Biochemist: The target is a barstar (barnase inhibitor) domain-containing protein from Actinomycetes: MGTTEQAVEQARSAGAYAHVIDGSELVSKRTMLDAIAAQLSFPEWAGRNLDALYDCLIDLSWLPRGEHVLVWSNHRVLAEHDPKAYRGIGSVLVAAAQESGERVFRAVCTTD

The starting nanobody, numbered sequentially, is: EVQLVESGGGLVQAGGSLRLSCVASGIKLENSFLAWYRQPPGNERDWVATIFGDYTRYADSVKGRFTVSRDNAKNTLYLQMNSLEPEDTATYYCWDYNGGIWGQGTLVTVSS

Here is the predicted structure of the unmutated complex.
Amino acid sequence: MGTTEQAVEQARSAGAYAHVIDGSELVSKRTMLDAIAAQLSFPEWAGRNLDALYDCLIDLSWLPRGEHVLVWSNHRVLAEHDPKAYRGIGSVLVAAAQESGERVFRAVCTTD
Amino acid sequence: EVQLVESGGGLVQAGGSLRLSCVASGIKLENSFLAWYRQPPGNERDWVATIFGDYTRYADSVKGRFTVSRDNAKNTLYLQMNSLEPEDTATYYCWDYNGGIWGQGTLVTVSS
Repeated sequence: MGTTEQAVEQARSAGAYAHVIDGSELVSKRTMLDAIAAQLSFPEWAGRNLDALYDCLIDLSWLPRGEHVLVWSNHRVLAEHDPKAYRGIGSVLVAAAQESGERVFRAVCTTD
Repeated sequence: EVQLVESGGGLVQAGGSLRLSCVASGIKLENSFLAWYRQPPGNERDWVATIFGDYTRYADSVKGRFTVSRDNAKNTLYLQMNSLEPEDTATYYCWDYNGGIWGQGTLVTVSS
């Protein structure tokens, strides 16, 4: 079982909704923001920037009530190609995961 | 099942050092979104440090003194604590954001 599959199984067995993005082609801030927005069904009006990402991740009111785990496979692709974006995205994911509410955001990164 | 087991706590003099360990079973920590928290006696749990992929972040109160790291071969998260102060006295917990799982904690007492 690959590490991405294990992360998805763990999230689902804990009762969370697992949302997988394939990081193998995510080489920039824009491509990463686009992938997250698509996978988590962000509203069409949501901006493509780190502030908007944070605001959406602590909201999630358009998704079912409960815990939502973003599973970011091949995460080091972004780290290698756009290290500034990697730090910025990481900072927002960490900050959003510390919030509480009816929709709780979590994240995991995997290497396969 | 996923388990996190902290160890390495104990009594130490102010200015001293300790290294805490958090050993995981049932999950590969190399792909996990992990944090150290601490709970001072009679207080709430406070965030200490986070590791997410290659991204690390520290609370201002421990920055420069504490270092979080991971040993993938041993499936172990570490917290290296240097220049310890009495205010660092707490039970230290590791936390897996993906699974929503706490360890049992390890007590650190820093005497003046």

All structures and binding effects here are model predictions, and experiments might show otherwise.

The first candidate is Phe52Glu + Gly99His. Binder Phe52, in CDR2, lies against target Trp72, Leu93 and Ala107 through Cys109, while Gly99, in CDR3, grazes target Gln10 and Ala14. What happens?

Structural biologist: It ranks worse than the starting design, which remains the reference. No reliable binding pose emerges. Putting a charge into that hydrophobic patch is probably costly, though His99 may contribute.

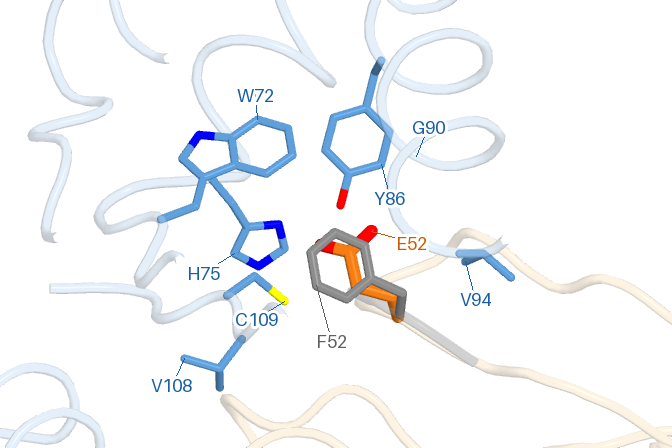
Phe52Glu is overlaid on the reference pose near target Trp72, Val108 and Cys109, with the old side chain gray, the new orange and target residues blue. Here and below, any dashes link polar atoms that lie close in one sampled model; the discussion ignores those that don't recur across predictions.

Biochemist: What about Phe33Ile + Asp54Glu? Phe33, in CDR1, contacts target Leu93, Val94, Ala97 and Ala107. Asp54, in CDR2, forms a salt bridge with target Arg76 and a backbone hydrogen bond to Tyr86.

Structural biologist: Predicted affinity is far higher, and this becomes the reference. Ile33 still touches target Val94 and Ala107. Glu54 keeps both polar interactions and adds packing against target Tyr86, while binder Asn31 gains contact with target Val108. A smaller hydrophobe and a longer acid may seat the loops better, but their contributions cannot be separated.

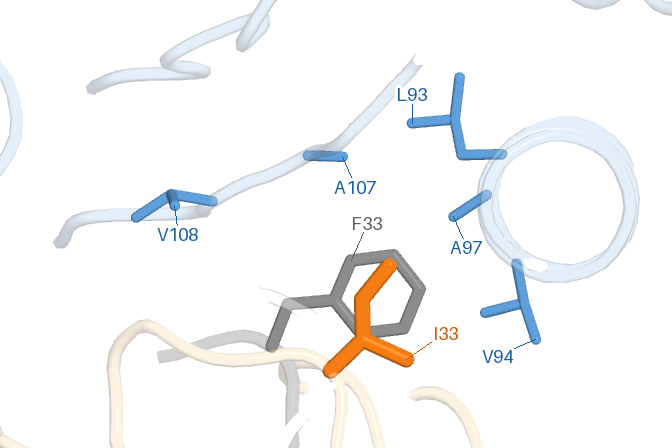
Phe33Ile is shown with target Leu93, Val94, Ala97 and Ala107.

Biochemist: Next is Thr50Ser + Gly53Asn + Tyr55Asp, all in CDR2. Thr50 touches target Val94, Gly53 skims His75, Tyr86 and Cys109, and Tyr55 covers the target helix at Arg87, Gly90, Ser91 and Val94.

Structural biologist: That ranks far worse, with no dependable pose. Losing the broad tyrosine ring from the helix is a plausible cause, although either accompanying mutation could matter.

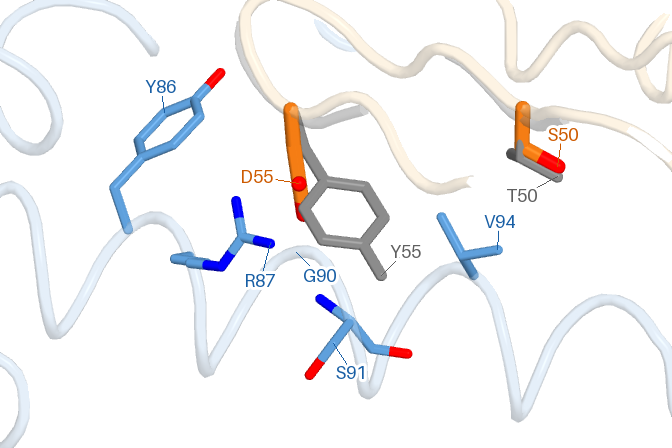
Tyr55Asp + Thr50Ser is overlaid near target Arg87, Gly90, Ser91 and Val94.

Biochemist: And Tyr97Arg + Asn98Asp, in CDR3? Tyr97 packs against and hydrogen-bonds to target Gln98, and its backbone bonds to Arg106. Binder Asn98 lightly touches target Glu67 and Arg106 through Val108.

Structural biologist: Predicted affinity is much lower, and the binder's placement is uncertain. Both mutations introduce charges, which may lack suitable partners here.

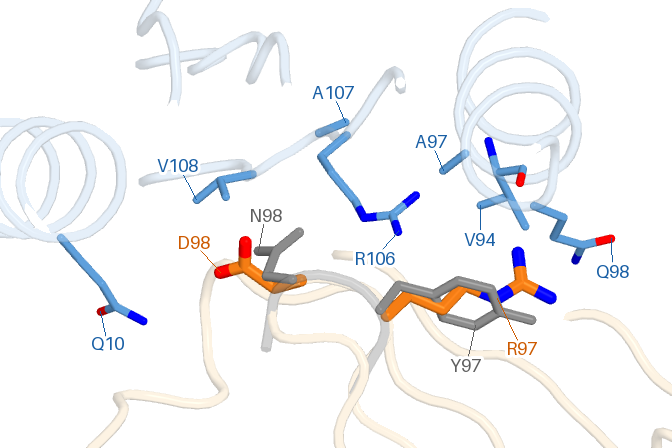
Tyr97Arg + Asn98Asp is overlaid near target Gln98, Arg106 and Ala107.

Biochemist: How does Ile27Gln + Ile33Asn + Glu54Arg fare? Ile27, in CDR1, grazes target Gln10, Ile33 meets target Val94 and Ala107, and Glu54 pairs with target Arg76.

Structural biologist: It ranks far worse, without a trustworthy pose. Arg54 would face another positive charge, and Asn33 would put a polar group against hydrophobic residues. Either could explain the drop.

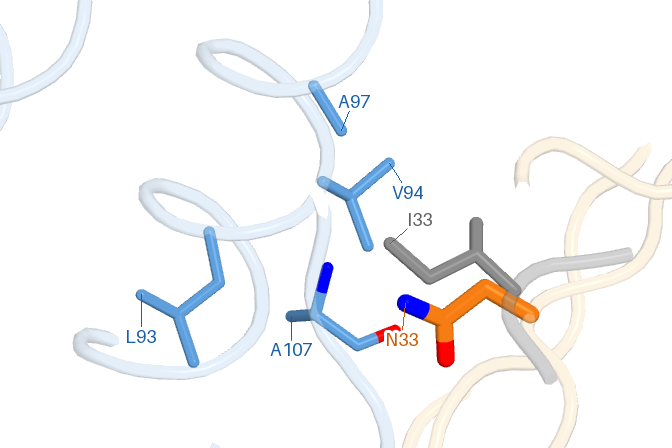
Ile33Asn is overlaid near target Leu93, Val94 and Ala107.

Biochemist: What does Asn98Asp do alone, given that the asparagine only brushes target Glu67 and Arg106 through Val108?

Structural biologist: Predicted affinity is far lower, and no clear pose forms. This mutation could therefore account for the earlier result with Tyr97Arg. The light contacts do not explain so large an effect. Perhaps the carboxylate is repelled by target Glu67, or the amide's hydrogen-bond donor is needed.

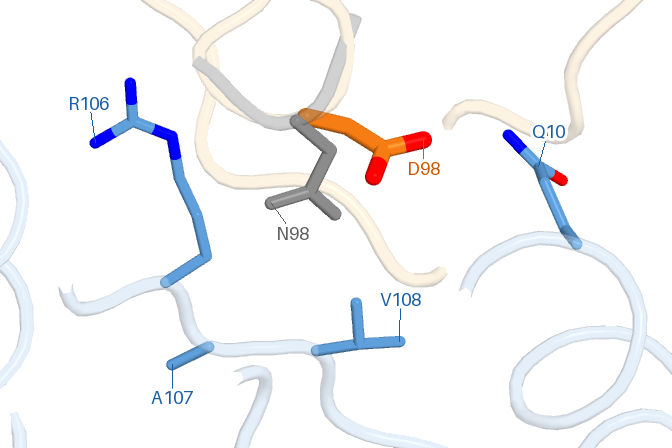
Asn98Asp is overlaid near target Arg106, Ala107 and Val108.

Biochemist: Consider Gly53Pro + Tyr55Phe + Tyr97Phe. Gly53 sits near target His75, Tyr55 lies along the helix carrying target Ser91, and Tyr97 hydrogen-bonds to target Gln98.

Structural biologist: This candidate ranks much worse and cannot be placed reliably. Proline may distort CDR2, and both tyrosines lose their hydroxyls, so the cause is unresolved.

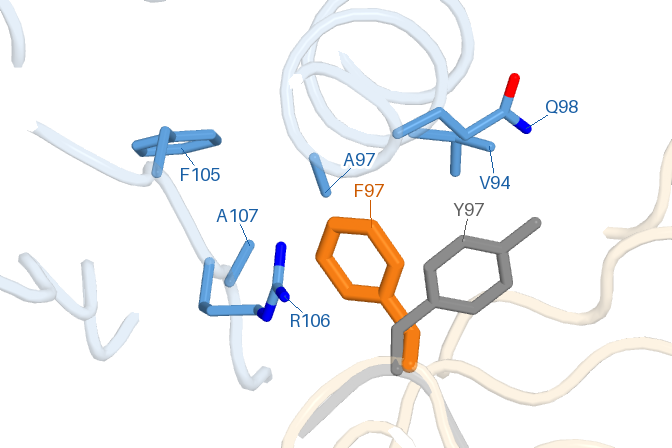
Tyr97Phe is overlaid near target Ala97, Gln98 and Arg106.

Biochemist: Then comes Asn31Asp + Thr50Ser. Asn31, in CDR1, contacts target Val108 and shares a backbone-to-backbone hydrogen bond with Cys109. Thr50 rests on target Val94.

Structural biologist: Predicted affinity is far lower, with the pose undetermined. A charge beside target Val108 may be unfavorable, and serine lacks the methyl group that threonine can offer Val94.

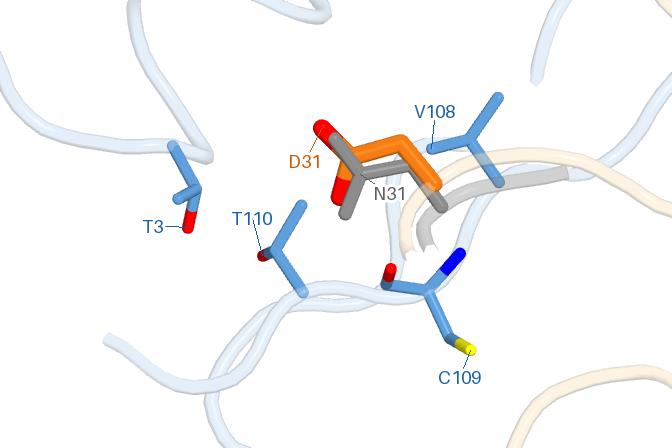
Asn31Asp is overlaid near target Thr3, Val108 and Cys109.

Biochemist: What about Asn31Phe, replacing that same asparagine beside target Val108 and Cys109?

Structural biologist: It ranks better and is carried into the reference. Phe31 keeps the backbone bond to target Cys109 and packs against Thr3, Gln6, Ala7, Val108 and Thr110. The ring apparently bridges the target's first helix and its strand, burying more surface without disturbing the backbone pairing.

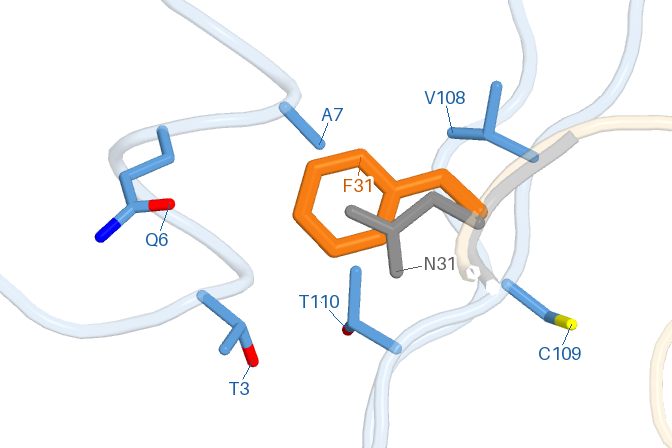
Asn31Phe is shown with target Thr3, Gln6, Ala7, Val108 and Thr110.

Biochemist: And Ile27Leu + Glu30Leu? These CDR1 residues make glancing contact with target Gln10 and Cys109, respectively.

Structural biologist: The ranking is essentially unchanged, so the reference stays. Leu27 packs against target Gln10, Leu30 finds no lasting contact, and Phe31 loses target Gln6. These small changes at the rim may offset one another.

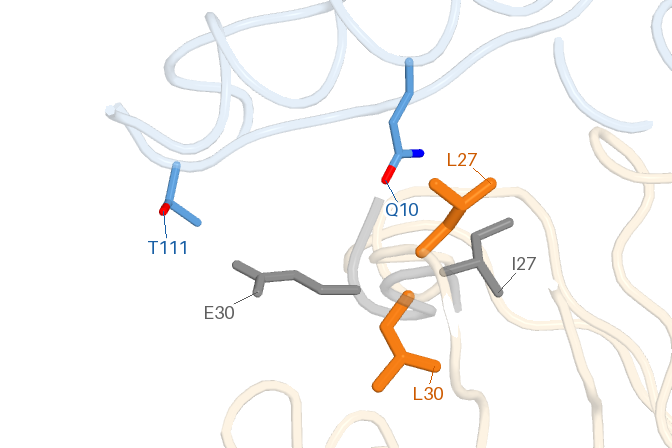
Ile27Leu + Glu30Leu is shown with target Gln10 and Thr111.

Biochemist: Next is Ile33Phe + Phe52Ile + Glu54Ser. Ile33 touches target Val94, Phe52 fills the patch around target Trp72 and Leu93, and Glu54 engages target Arg76, Ala79 and Tyr86.

Structural biologist: It ranks far worse, and no convincing pose appears. Serine cannot form the salt bridge, and swapping the ring and the branched side chain probably spoils the fit despite preserving their combined hydrophobicity.

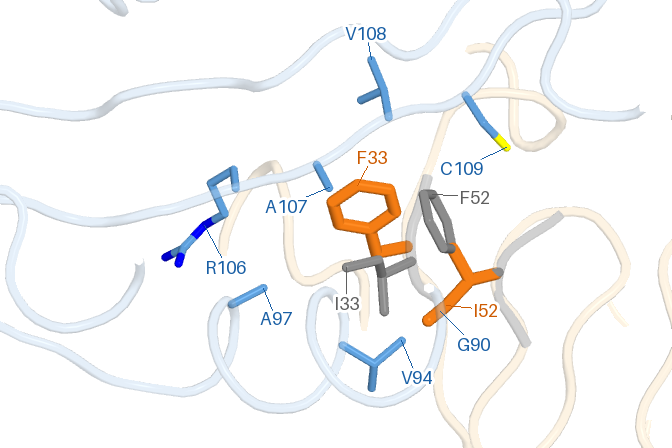
Phe52Ile + Ile33Phe is overlaid near target Val94, Ala107 and Cys109.

Biochemist: How about Lys28Thr + Ile33Met + Phe52Ile? Lys28, in CDR1, hydrogen-bonds to target Gln6, while Ile33 and Phe52 share target Val94 in the hydrophobic patch.

Structural biologist: Predicted affinity is much lower. Ile52 retains target Ala107 through Cys109 but loses Trp72, Leu93 and Val94. Binder Phe31 also loses target Val108 and its bond to Cys109. Met33 reaches target Ala97 and Arg106, and Thr28, Phe31 and Ser32 hydrogen-bond to target Gln10. This suggests a shifted CDR1 whose new bonds cannot replace the central packing.

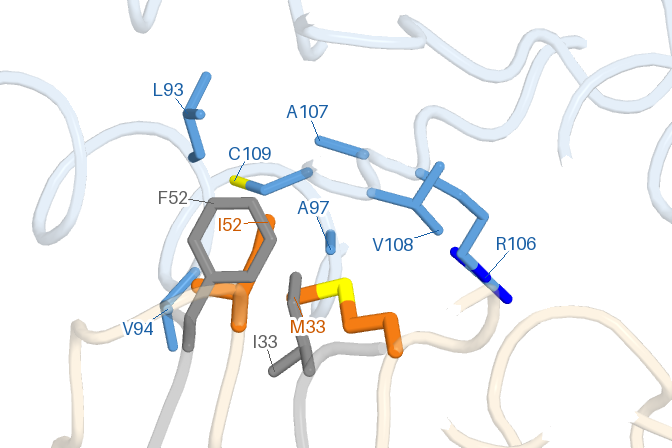
Phe52Ile + Ile33Met is shown with target Leu93, Val94, Ala97 and Ala107.

Biochemist: What of Ile33Trp + Phe52His, again replacing the pair that meets target Val94 and its hydrophobic neighbors?

Structural biologist: That ranks far worse, leaving no credible pose. Tryptophan may be too bulky and histidine too polar, so aromatic character alone seems insufficient.

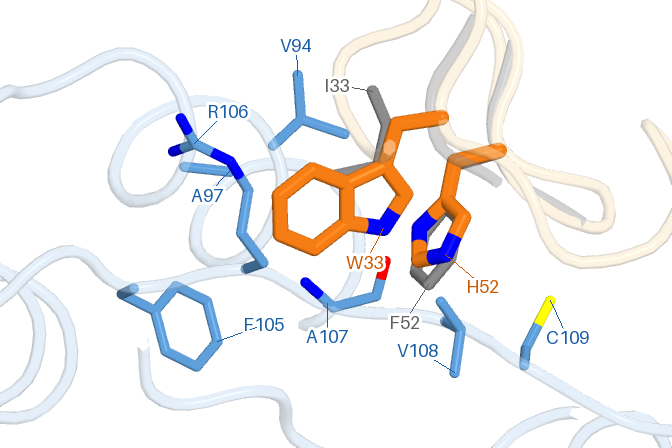
Phe52His + Ile33Trp is overlaid near target Val94, Ala107 and Val108.

Biochemist: And Ile33Val + Tyr97Phe? Ile33 contacts target Val94, while Tyr97 lies against target Gln98 and bonds through its backbone to Arg106.

Structural biologist: Predicted affinity is far lower. All those contacts persist, so they do not explain the result. Only a methyl group and a hydroxyl are removed, and either loss could be responsible.

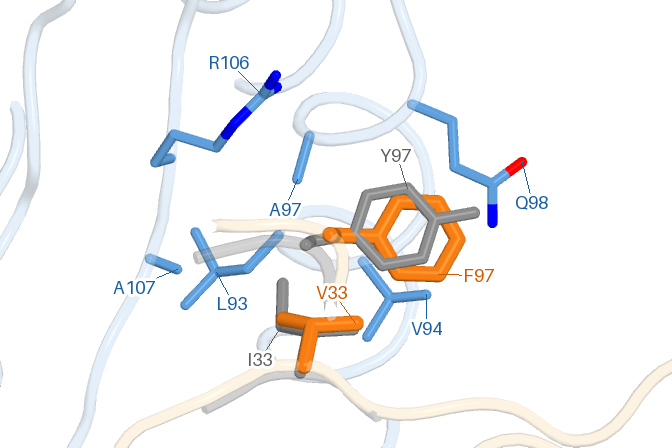
Tyr97Phe + Ile33Val is shown with target Val94, Gln98 and Arg106.

Biochemist: Consider Lys28Tyr + Ile33Leu + Tyr97Leu. The original residues contact target Gln6, Val94 and Gln98, respectively.

Structural biologist: It ranks much worse. Tyr28 only skims target Gln6 and Gln10, while Leu33 keeps Val94. Leu97 touches target Ala97 but loses Gln98 and the backbone bond to Arg106. The missing hydrogen bonds at binder positions 28 and 97 may contribute.

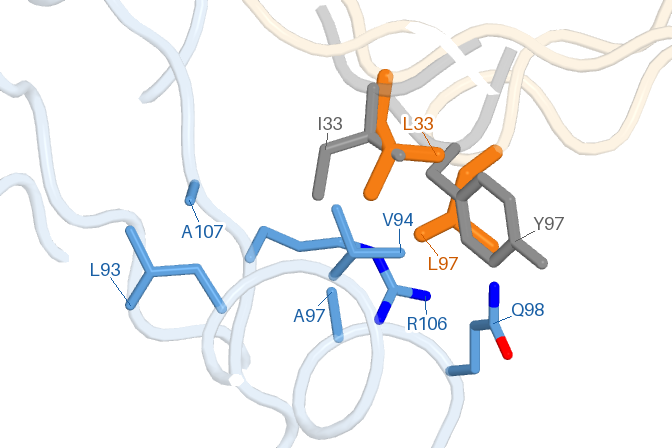
Tyr97Leu + Ile33Leu is shown with target Val94, Ala97, Gln98 and Arg106.

Biochemist: What happens with Ile27Val + Lys28Ala + Ile33Phe? Ile27 grazes target Gln10, Lys28 bonds to target Gln6, and Ile33 rests on target Val94.

Structural biologist: Predicted affinity is far lower, with no settled pose. Alanine cannot make a side-chain hydrogen bond, and restoring Phe33 may crowd the interface, consistent with the earlier gain when it is replaced alongside Asp54Glu.

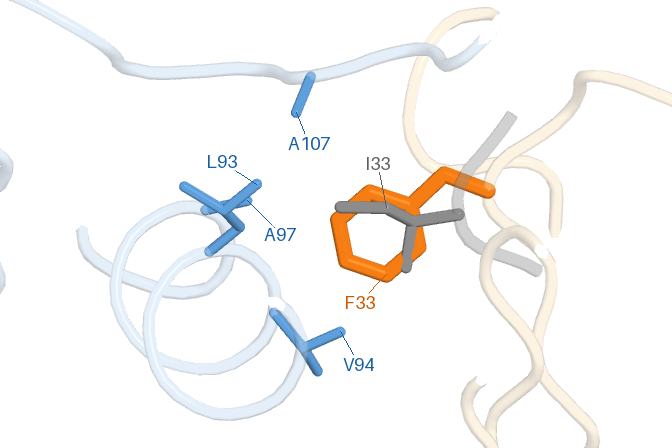
Ile33Phe is shown with target Leu93, Val94, Ala97 and Ala107.

Biochemist: How does Ser32Asp + Gly99Lys + Gly100Gln fare? Neither Ser32 in CDR1 nor the two CDR3 glycines touch the target consistently.

Structural biologist: It ranks better and becomes the reference. Asp32, Lys99 and Gln100 only brush target Val108, Gln10 and Arg106, respectively, but binder Asn98 gains a hydrogen bond to the backbone of target Ala107. Replacing two flexible glycines may steady CDR3 and position that amide, though no single mutation can be credited.

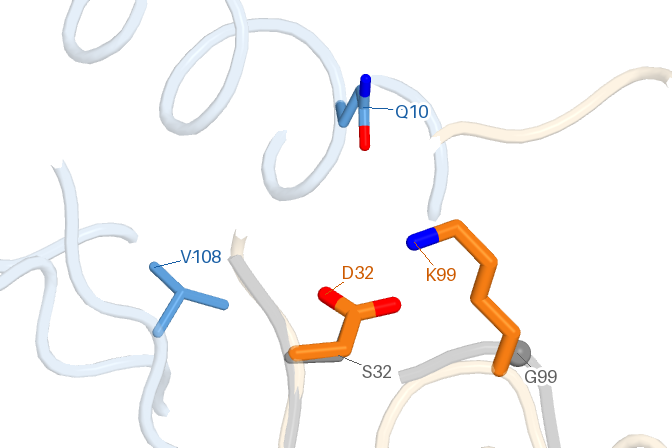
Ser32Asp + Gly99Lys is shown with target Gln10 and Val108.

Biochemist: Which design ranks best overall?

Structural biologist: That one, which carries Asn31Phe + Ser32Asp + Phe33Ile + Asp54Glu + Gly99Lys + Gly100Gln. It ranks far better than the start and has a confidently predicted interface. Its sequence is: EVQLVESGGGLVQAGGSLRLSCVASGIKLEFDILAWYRQPPGNERDWVATIFGEYTRYADSVKGRFTVSRDNAKNTLYLQMNSLEPEDTATYYCWDYNKQIWGQGTLVTVSS

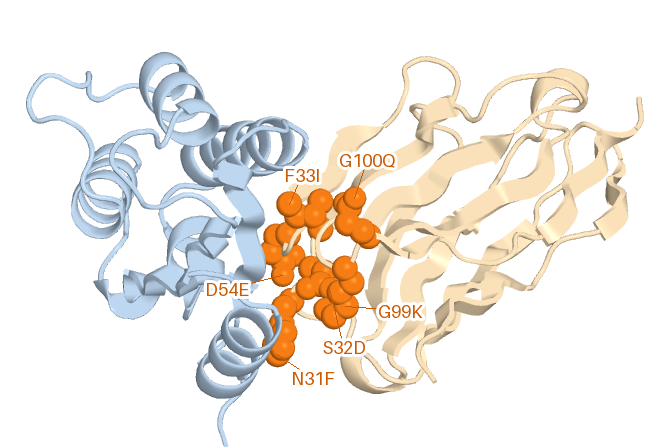
The whole final complex shows the target in pale blue, the binder in pale orange and the side chains that differ from the start as orange spheres.

Biochemist: So what does this target want from a binder?

Structural biologist: The predictions favor closely fitted hydrophobic packing across its helices and strands. Binder Phe52 covers target Trp72, Leu93, Val94 and Ala107 through Cys109, while binder Ile33, Thr50 and Tyr55 gather around target Val94. A phenylalanine at binder position 31, the only gain traced to one mutation, extends the packing to the target's first helix while keeping the backbone bond to Cys109.

Around that core, they favor a glutamate at binder position 54 facing target Arg76, a tyrosine at 97 against target Gln98, and a neutral amide at 98 that can bond to the target backbone. Binder positions 27 and 30 appear tolerant, and 32, 99 and 100 accept polar or charged residues together.

The clearest thing to avoid is aspartate at binder position 98. Candidates that replace Phe52, Ile33 or Tyr97, remove the acid at 54, or put an acid at 31 or 55 also have lower predicted affinity, although those warnings all come from combined mutations.